# Tuning a minibinder against a Rap1a immunity protein

The target is a Rap1a immunity protein domain-containing protein from an unclassified Novosphingobium.

Target sequence: MFSFLLAAAAANQVPFSKDRDVRCLAAYLVAAGEAQDDASVSAEDKAGIQSIVMYFLGKLSARRPDADLRGEVMTLVGSPGYSALLTADIQNCSAEAEERGKYLSSFGDTPDPAKPAAAKP

Starting binder: MRYRNARRFQRRVAKLLDAFLERADDETRRRLEAASREASEFLSENFGDPGDPESYAAPILLYFLGQL

Structure prediction before any mutation:
Amino acid sequence: MFSFLLAAAAANQVPFSKDRDVRCLAAYLVAAGEAQDDASVSAEDKAGIQSIVMYFLGKLSARRPDADLRGEVMTLVGSPGYSALLTADIQNCSAEAEERGKYLSSFGDTPDPAKPAAAKP
Amino acid sequence: MRYRNARRFQRRVAKLLDAFLERADDETRRRLEAASREASEFLSENFGDPGDPESYAAPILLYFLGQL
């Protein structure tokens, strides 16, 4: 976080991608890069970060198959003041992926809308 | 710390994938196979090949989940 720059000049809004999924993809790509350089991050934690990267990449590949996602991410990450977004984005973006996983798990564990008794012997 | 839910998340997705594949038609299976190849290539290019191939199982499944 740029302590003095954020207080004064960075008030010129960090250019947000209009696409929240690109913000989430970028935040978790940065986290993944930091985790690769950090020997204290377990393989399990690295896989968790990578899972969230891939979740948003999957959303974007389906919704925007022709977009230059690498270019959009690099533009966003290179923007002045971008690092001030990282903590909030990392927290906010993981909630969606976790909620999606819980929702899908409920189909596997709860009484089923299509009577998944057929999925049992 | 904020990543410690990954294993629980992996297990949830793996259970759903097994049930999903049991019922999936051929088109859906082909889509999953294509998504798996795309995800594996991205992961290898950006994060390297894993020593344990199961290290990438959850990221691959989450890629497919994001596409749904």

Every structure and outcome here is a model's prediction, and none has been checked in the lab.

## L43Y

In the starting binder, our initial template, L43 sits in helix 2 against the target's M54. The L43Y mutant is predicted to perform worse than the template. The tyrosine meets the target's L29 and V53 instead, the binder shifts, and its F42 loses M54 too. The larger ring may not fit where leucine does.

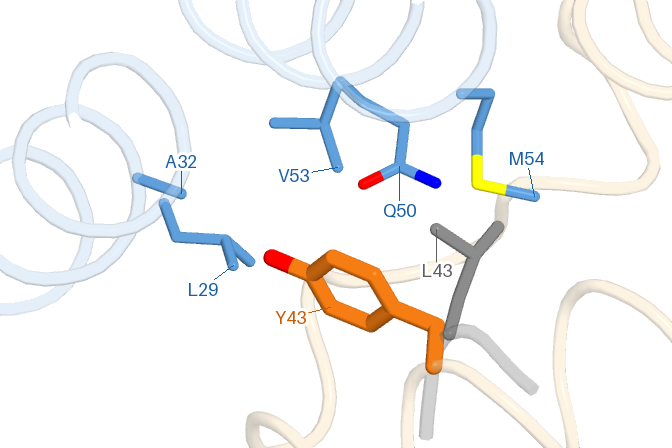
L43Y near the target's L29, V53 and M54, with the old binder overlaid on the new pose (old side chain gray, new one orange, target residues blue). Here and below, any dashes link polar atoms that lie close in one sampled model; the text follows the consensus of the predictions, so the two can differ.

## L43I

Isoleucine replaces the same M54-contacting leucine, and the predicted affinity falls. I43 touches the target's V53 and L57, while the binder's F42 and F47 again lose contacts. The two side chains are isomers, so shape seems to matter here as well as greasiness.

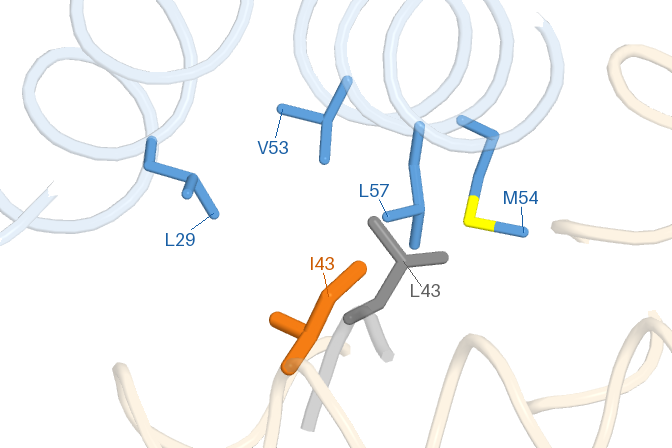
L43I overlaid on the old binder, near the target's V53, M54 and L57.

## L62D

The binder's L62, in helix 3, rests against the target's S51 and Y55. L62D weakens the modelled association. The aspartate finds no stable partner and the binder adopts a different pose, probably because burying a charge in place of leucine is costly.

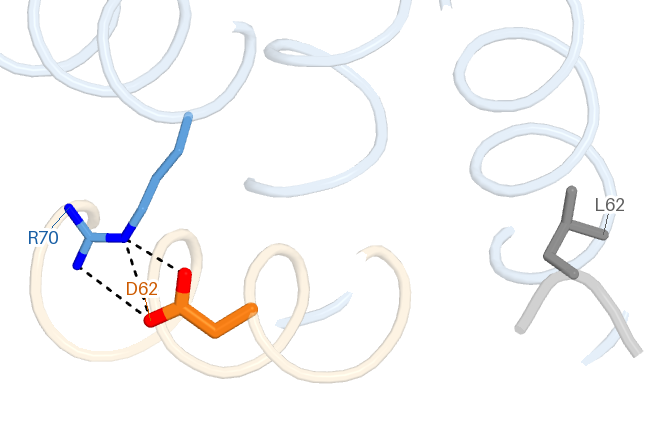
L62D overlaid on the old binder, with the target's R70.

## L68Q

L68, the binder's last residue, has no lasting contact with the target. With L68Q, the binder is predicted to bind more tightly, and this mutant becomes the template. Glutamine makes no lasting contact either, so the interface offers no explanation, although polar residues generally suit exposed ends.

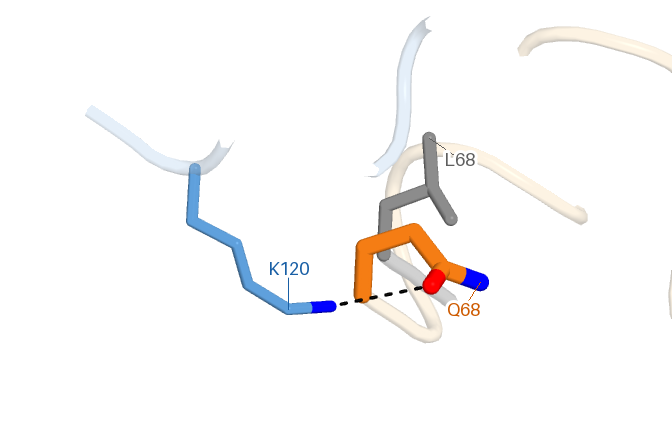
L68Q with the target's K120.

## L16D

L16, in binder helix 1, touches the target's F107 and G108. Given L16D, the binder is expected to bind less strongly. The aspartate reaches the target's L104 and hydrogen-bonds to S105, but the pose shifts and the binder's F42 and F47 lose hydrophobic contacts. One new hydrogen bond apparently cannot make up for them.

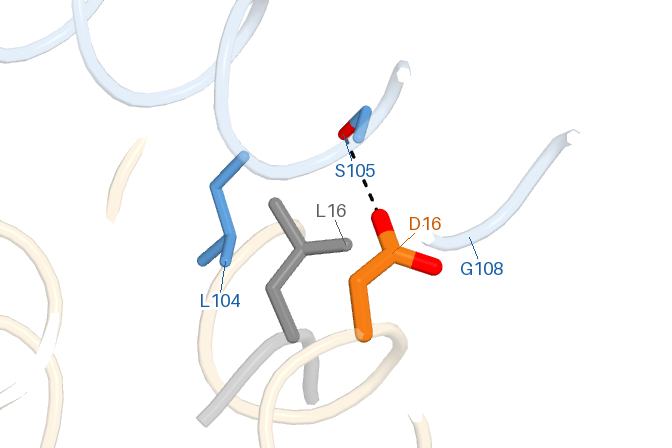
L16D overlaid on the old binder, near the target's L104, S105 and G108.

## Q67L

Q67, in binder helix 3, lies against the target's G58 and A62 and hydrogen-bonds to S61. The Q67L mutant performs far worse than the template in the prediction. Leucine only grazes A62, the binder moves, and its Y63 also loses a hydrogen bond to S61. Glutamine's amide likely helps hold this end of the helix in place.

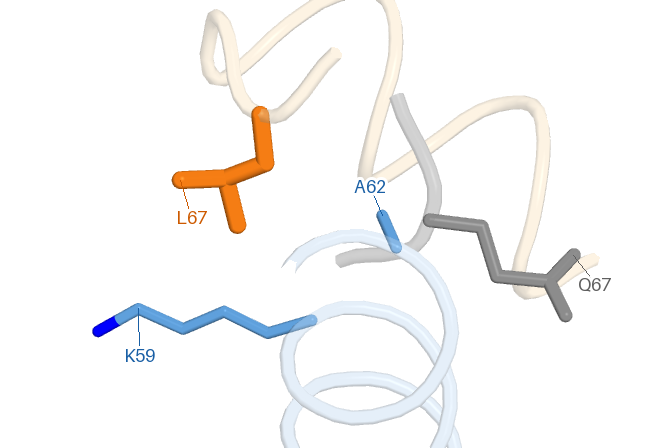
Q67L overlaid on the old binder, near the target's K59 and A62.

## R23F+Q68M

The binder's R23, in helix 1, touches the target's P113, while its Q68 has no regular partner. With both substitutions, the computed affinity drops. Neither new side chain settles on the target, so the pair adds hydrophobic surface with nothing to cover it. Their separate effects are unknown.

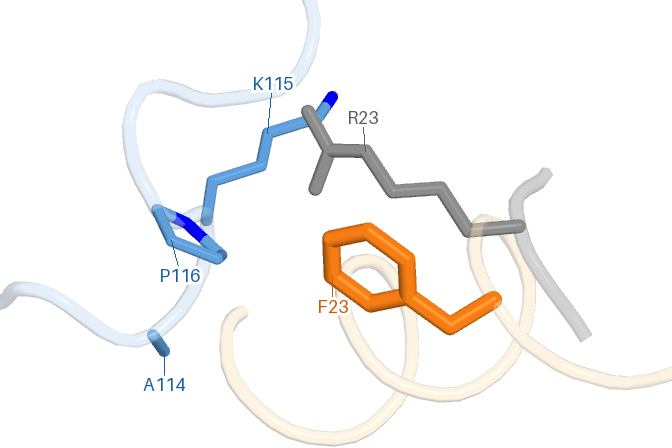
R23F overlaid on the old binder, near the target's A114, K115 and P116.

## Q10N

Q10, in binder helix 1, contacts the target's A47. Q10N leaves the predicted association about the same, and the template stays. The shorter asparagine no longer reaches A47, which suggests that glutamine's contact contributes little.

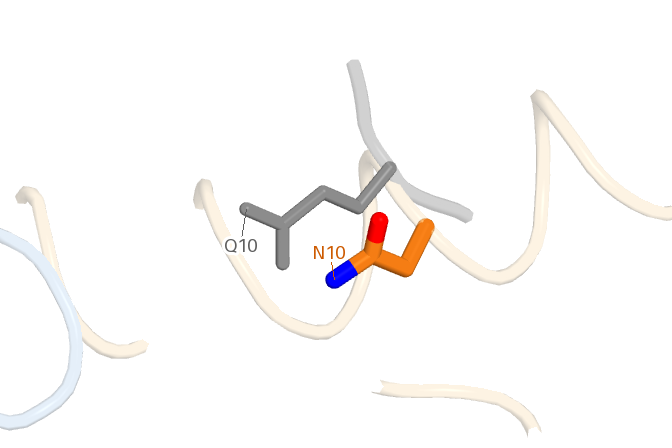
Q10N overlaid on the old binder, with no target residue close enough to draw.

## Y3H

Y3, in the binder's N-terminal loop, only brushes the target's D45. With Y3H, the modelled binder appears to bind about as tightly, and the template is kept. The pose shifts, but histidine brushes D45 too, so little seems to depend on which ring sits here.

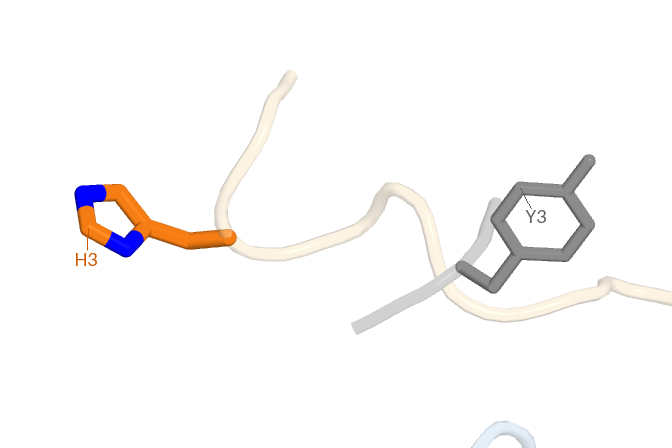
Y3H overlaid on the old binder, with no target residue in drawing range.

## L43F+A58I

This mutant changes the binder's L43, which contacts the target's M54, and its A58, which skims the target's S51 from helix 3. It is predicted to bind far less strongly. F43 touches V53 and M54, but I58 finds no partner, and the shifted binder loses contacts through F42 and P59. This echoes the other substitutions at 43, though A58I may share the blame.

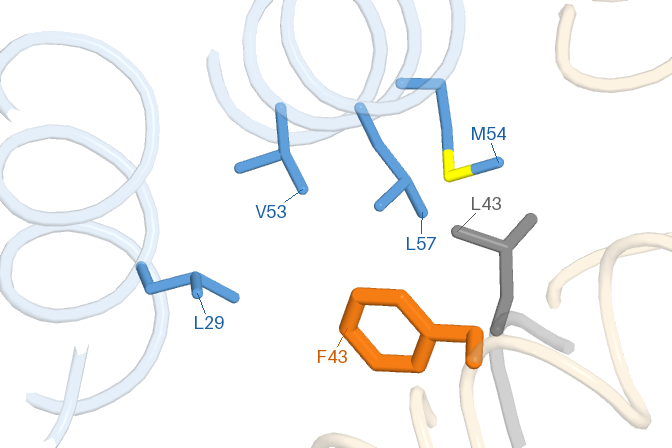
L43F overlaid on the old binder, near the target's V53, M54 and L57.

## Q10Y+P59L

The binder's Q10 touches the target's A47, and its P59, in helix 3, touches Q50, S51 and M54. The Q10Y+P59L mutant is predicted to outperform the template and replaces it.

Both new residues keep those partners. As the pose shifts, the binder's R8 gains a salt bridge to the target's E98 and its F9 reaches I52, although its L62 loses Y55. Tyrosine and leucine offer more surface to bury, and leucine is a better helix former than proline, but neither substitution can be credited alone.

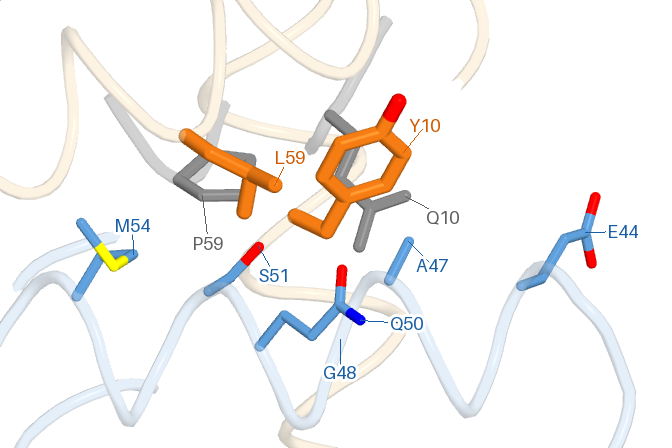
P59L and Q10Y near the target's A47, Q50, S51 and M54.

## F47V

F47, in binder helix 2, spans the target's A32, Q50 and V53. With F47V introduced, the predicted affinity falls. Valine keeps only Q50 and is presumably too short to cover this patch.

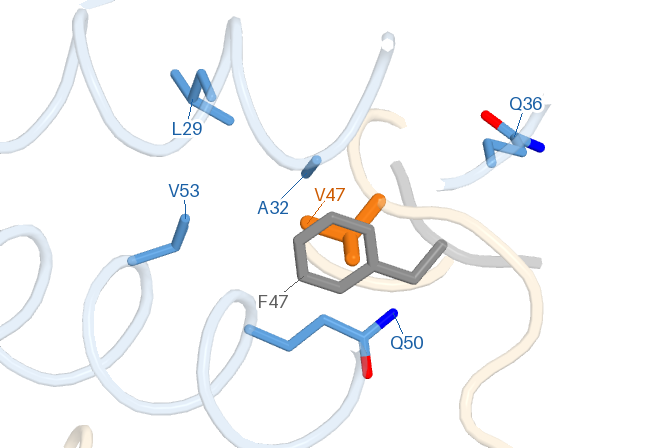
F47V near the target's A32, Q50 and V53.

## G66A

G66, in binder helix 3, makes a backbone hydrogen bond with the target's K59. G66A strengthens the computed association and joins the template. The new methyl group nestles against the target's Y55 and G58, and the binder's L62 regains Y55, although its L65 loses a backbone hydrogen bond to R100. Alanine probably fills a small gap while steadying the helix.

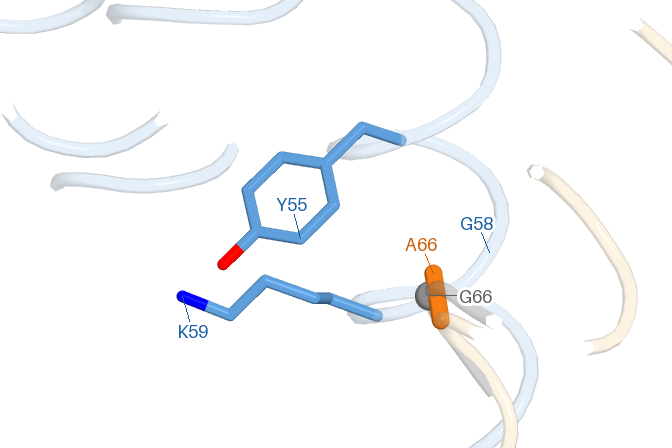
G66A near the target's Y55, G58 and K59.

## L16H+F47L

In this template, the binder's L16 touches the target's L104, and its F47 covers A32, Q50 and V53. With L16H+F47L, the binder appears to bind less tightly in the model. H16 trades L104 for S105, while L47 gains a backbone hydrogen bond to Q36 but loses A32. Each gives up a hydrophobic contact, so either could be responsible.

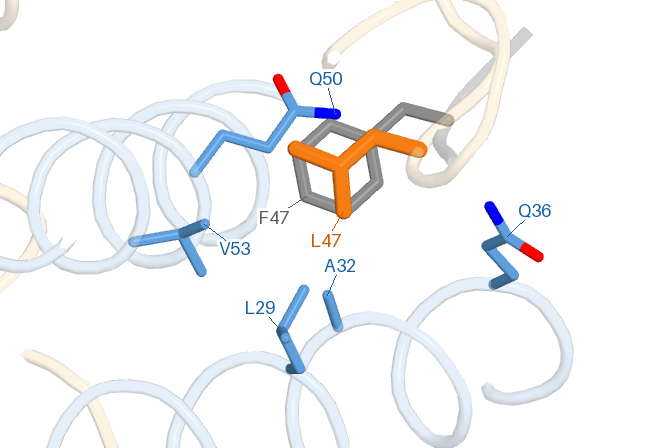
F47L near the target's A32, Q36, Q50 and V53.

## Q67L on the updated template

The binder's Q67 still contacts the target's G58 and A62 and hydrogen-bonds to S61. With leucine there, the binder is expected to bind far less strongly. L67 has no lasting contact, and the pose shifts, costing the binder's F42 and F47 some of their partners. The same result in two backgrounds supports an anchoring role for glutamine.

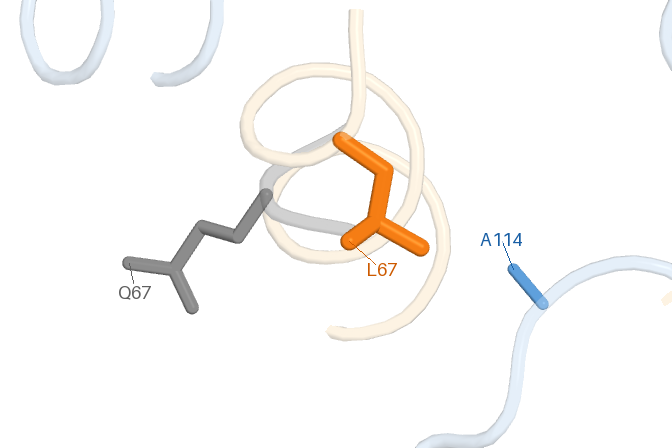
Q67L overlaid on the old binder, with the target's A114.

## F9Y

F9, in binder helix 1, sits among the target's S51, I52, Y55, A97, R100 and G101. The F9Y mutant is predicted to perform far worse than the template. Y9 keeps most of these neighbors and gains a backbone hydrogen bond to E98, but the binder shifts, pulling its F42 off V53 and M54 and its F47 off A32. The pocket may have no room for a hydroxyl without displacing the binder.

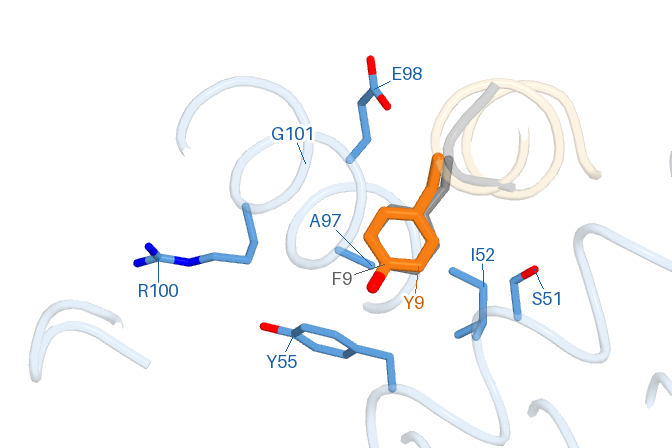
F9Y among the target's I52, Y55, A97, E98 and G101.

## What this target wants

The best design carries Q10Y+P59L+G66A+L68Q. It is predicted to bind far better than the starting binder, with a confidently modelled interface.

Final binder: MRYRNARRFYRRVAKLLDAFLERADDETRRRLEAASREASEFLSENFGDPGDPESYAALILLYFLAQQ

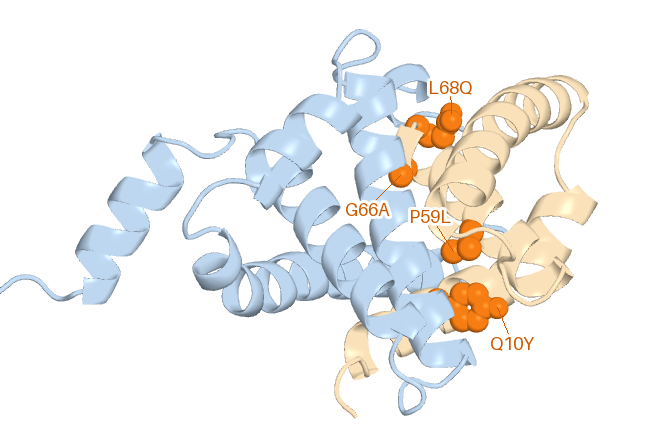
The final complex, with the target pale blue, the binder pale orange and the side chains that differ from the start as orange spheres.

The predictions favor a closely fitted hydrophobic core. On the binder, that means phenylalanine at 9 between the target's helices, leucine at 43 against M54, phenylalanine at 47 reaching A32, leucine at 62 against Y55, and leucine at 16 near L104. The small A66 suits the spot by the target's Y55 and G58, and Y10 and L59 are favored as a pair.

Polar contacts frame this core. The binder's Q67 hydrogen-bonds to the target's S61, as does its Y63. Binder arginines 2, 7, 8, 11 and 12 form salt bridges with the target's D38, D45, E44 and E98, though none of these arginines was varied.

The predictions argue against aspartate at binder positions 16 and 62, a hydroxyl at 9, a reshaped side chain at 43, a smaller one at 47, and leucine at 67. Changes that loosen the grip of the binder's F42 and F47 repeatedly fare worse, even when they add a hydrogen bond elsewhere.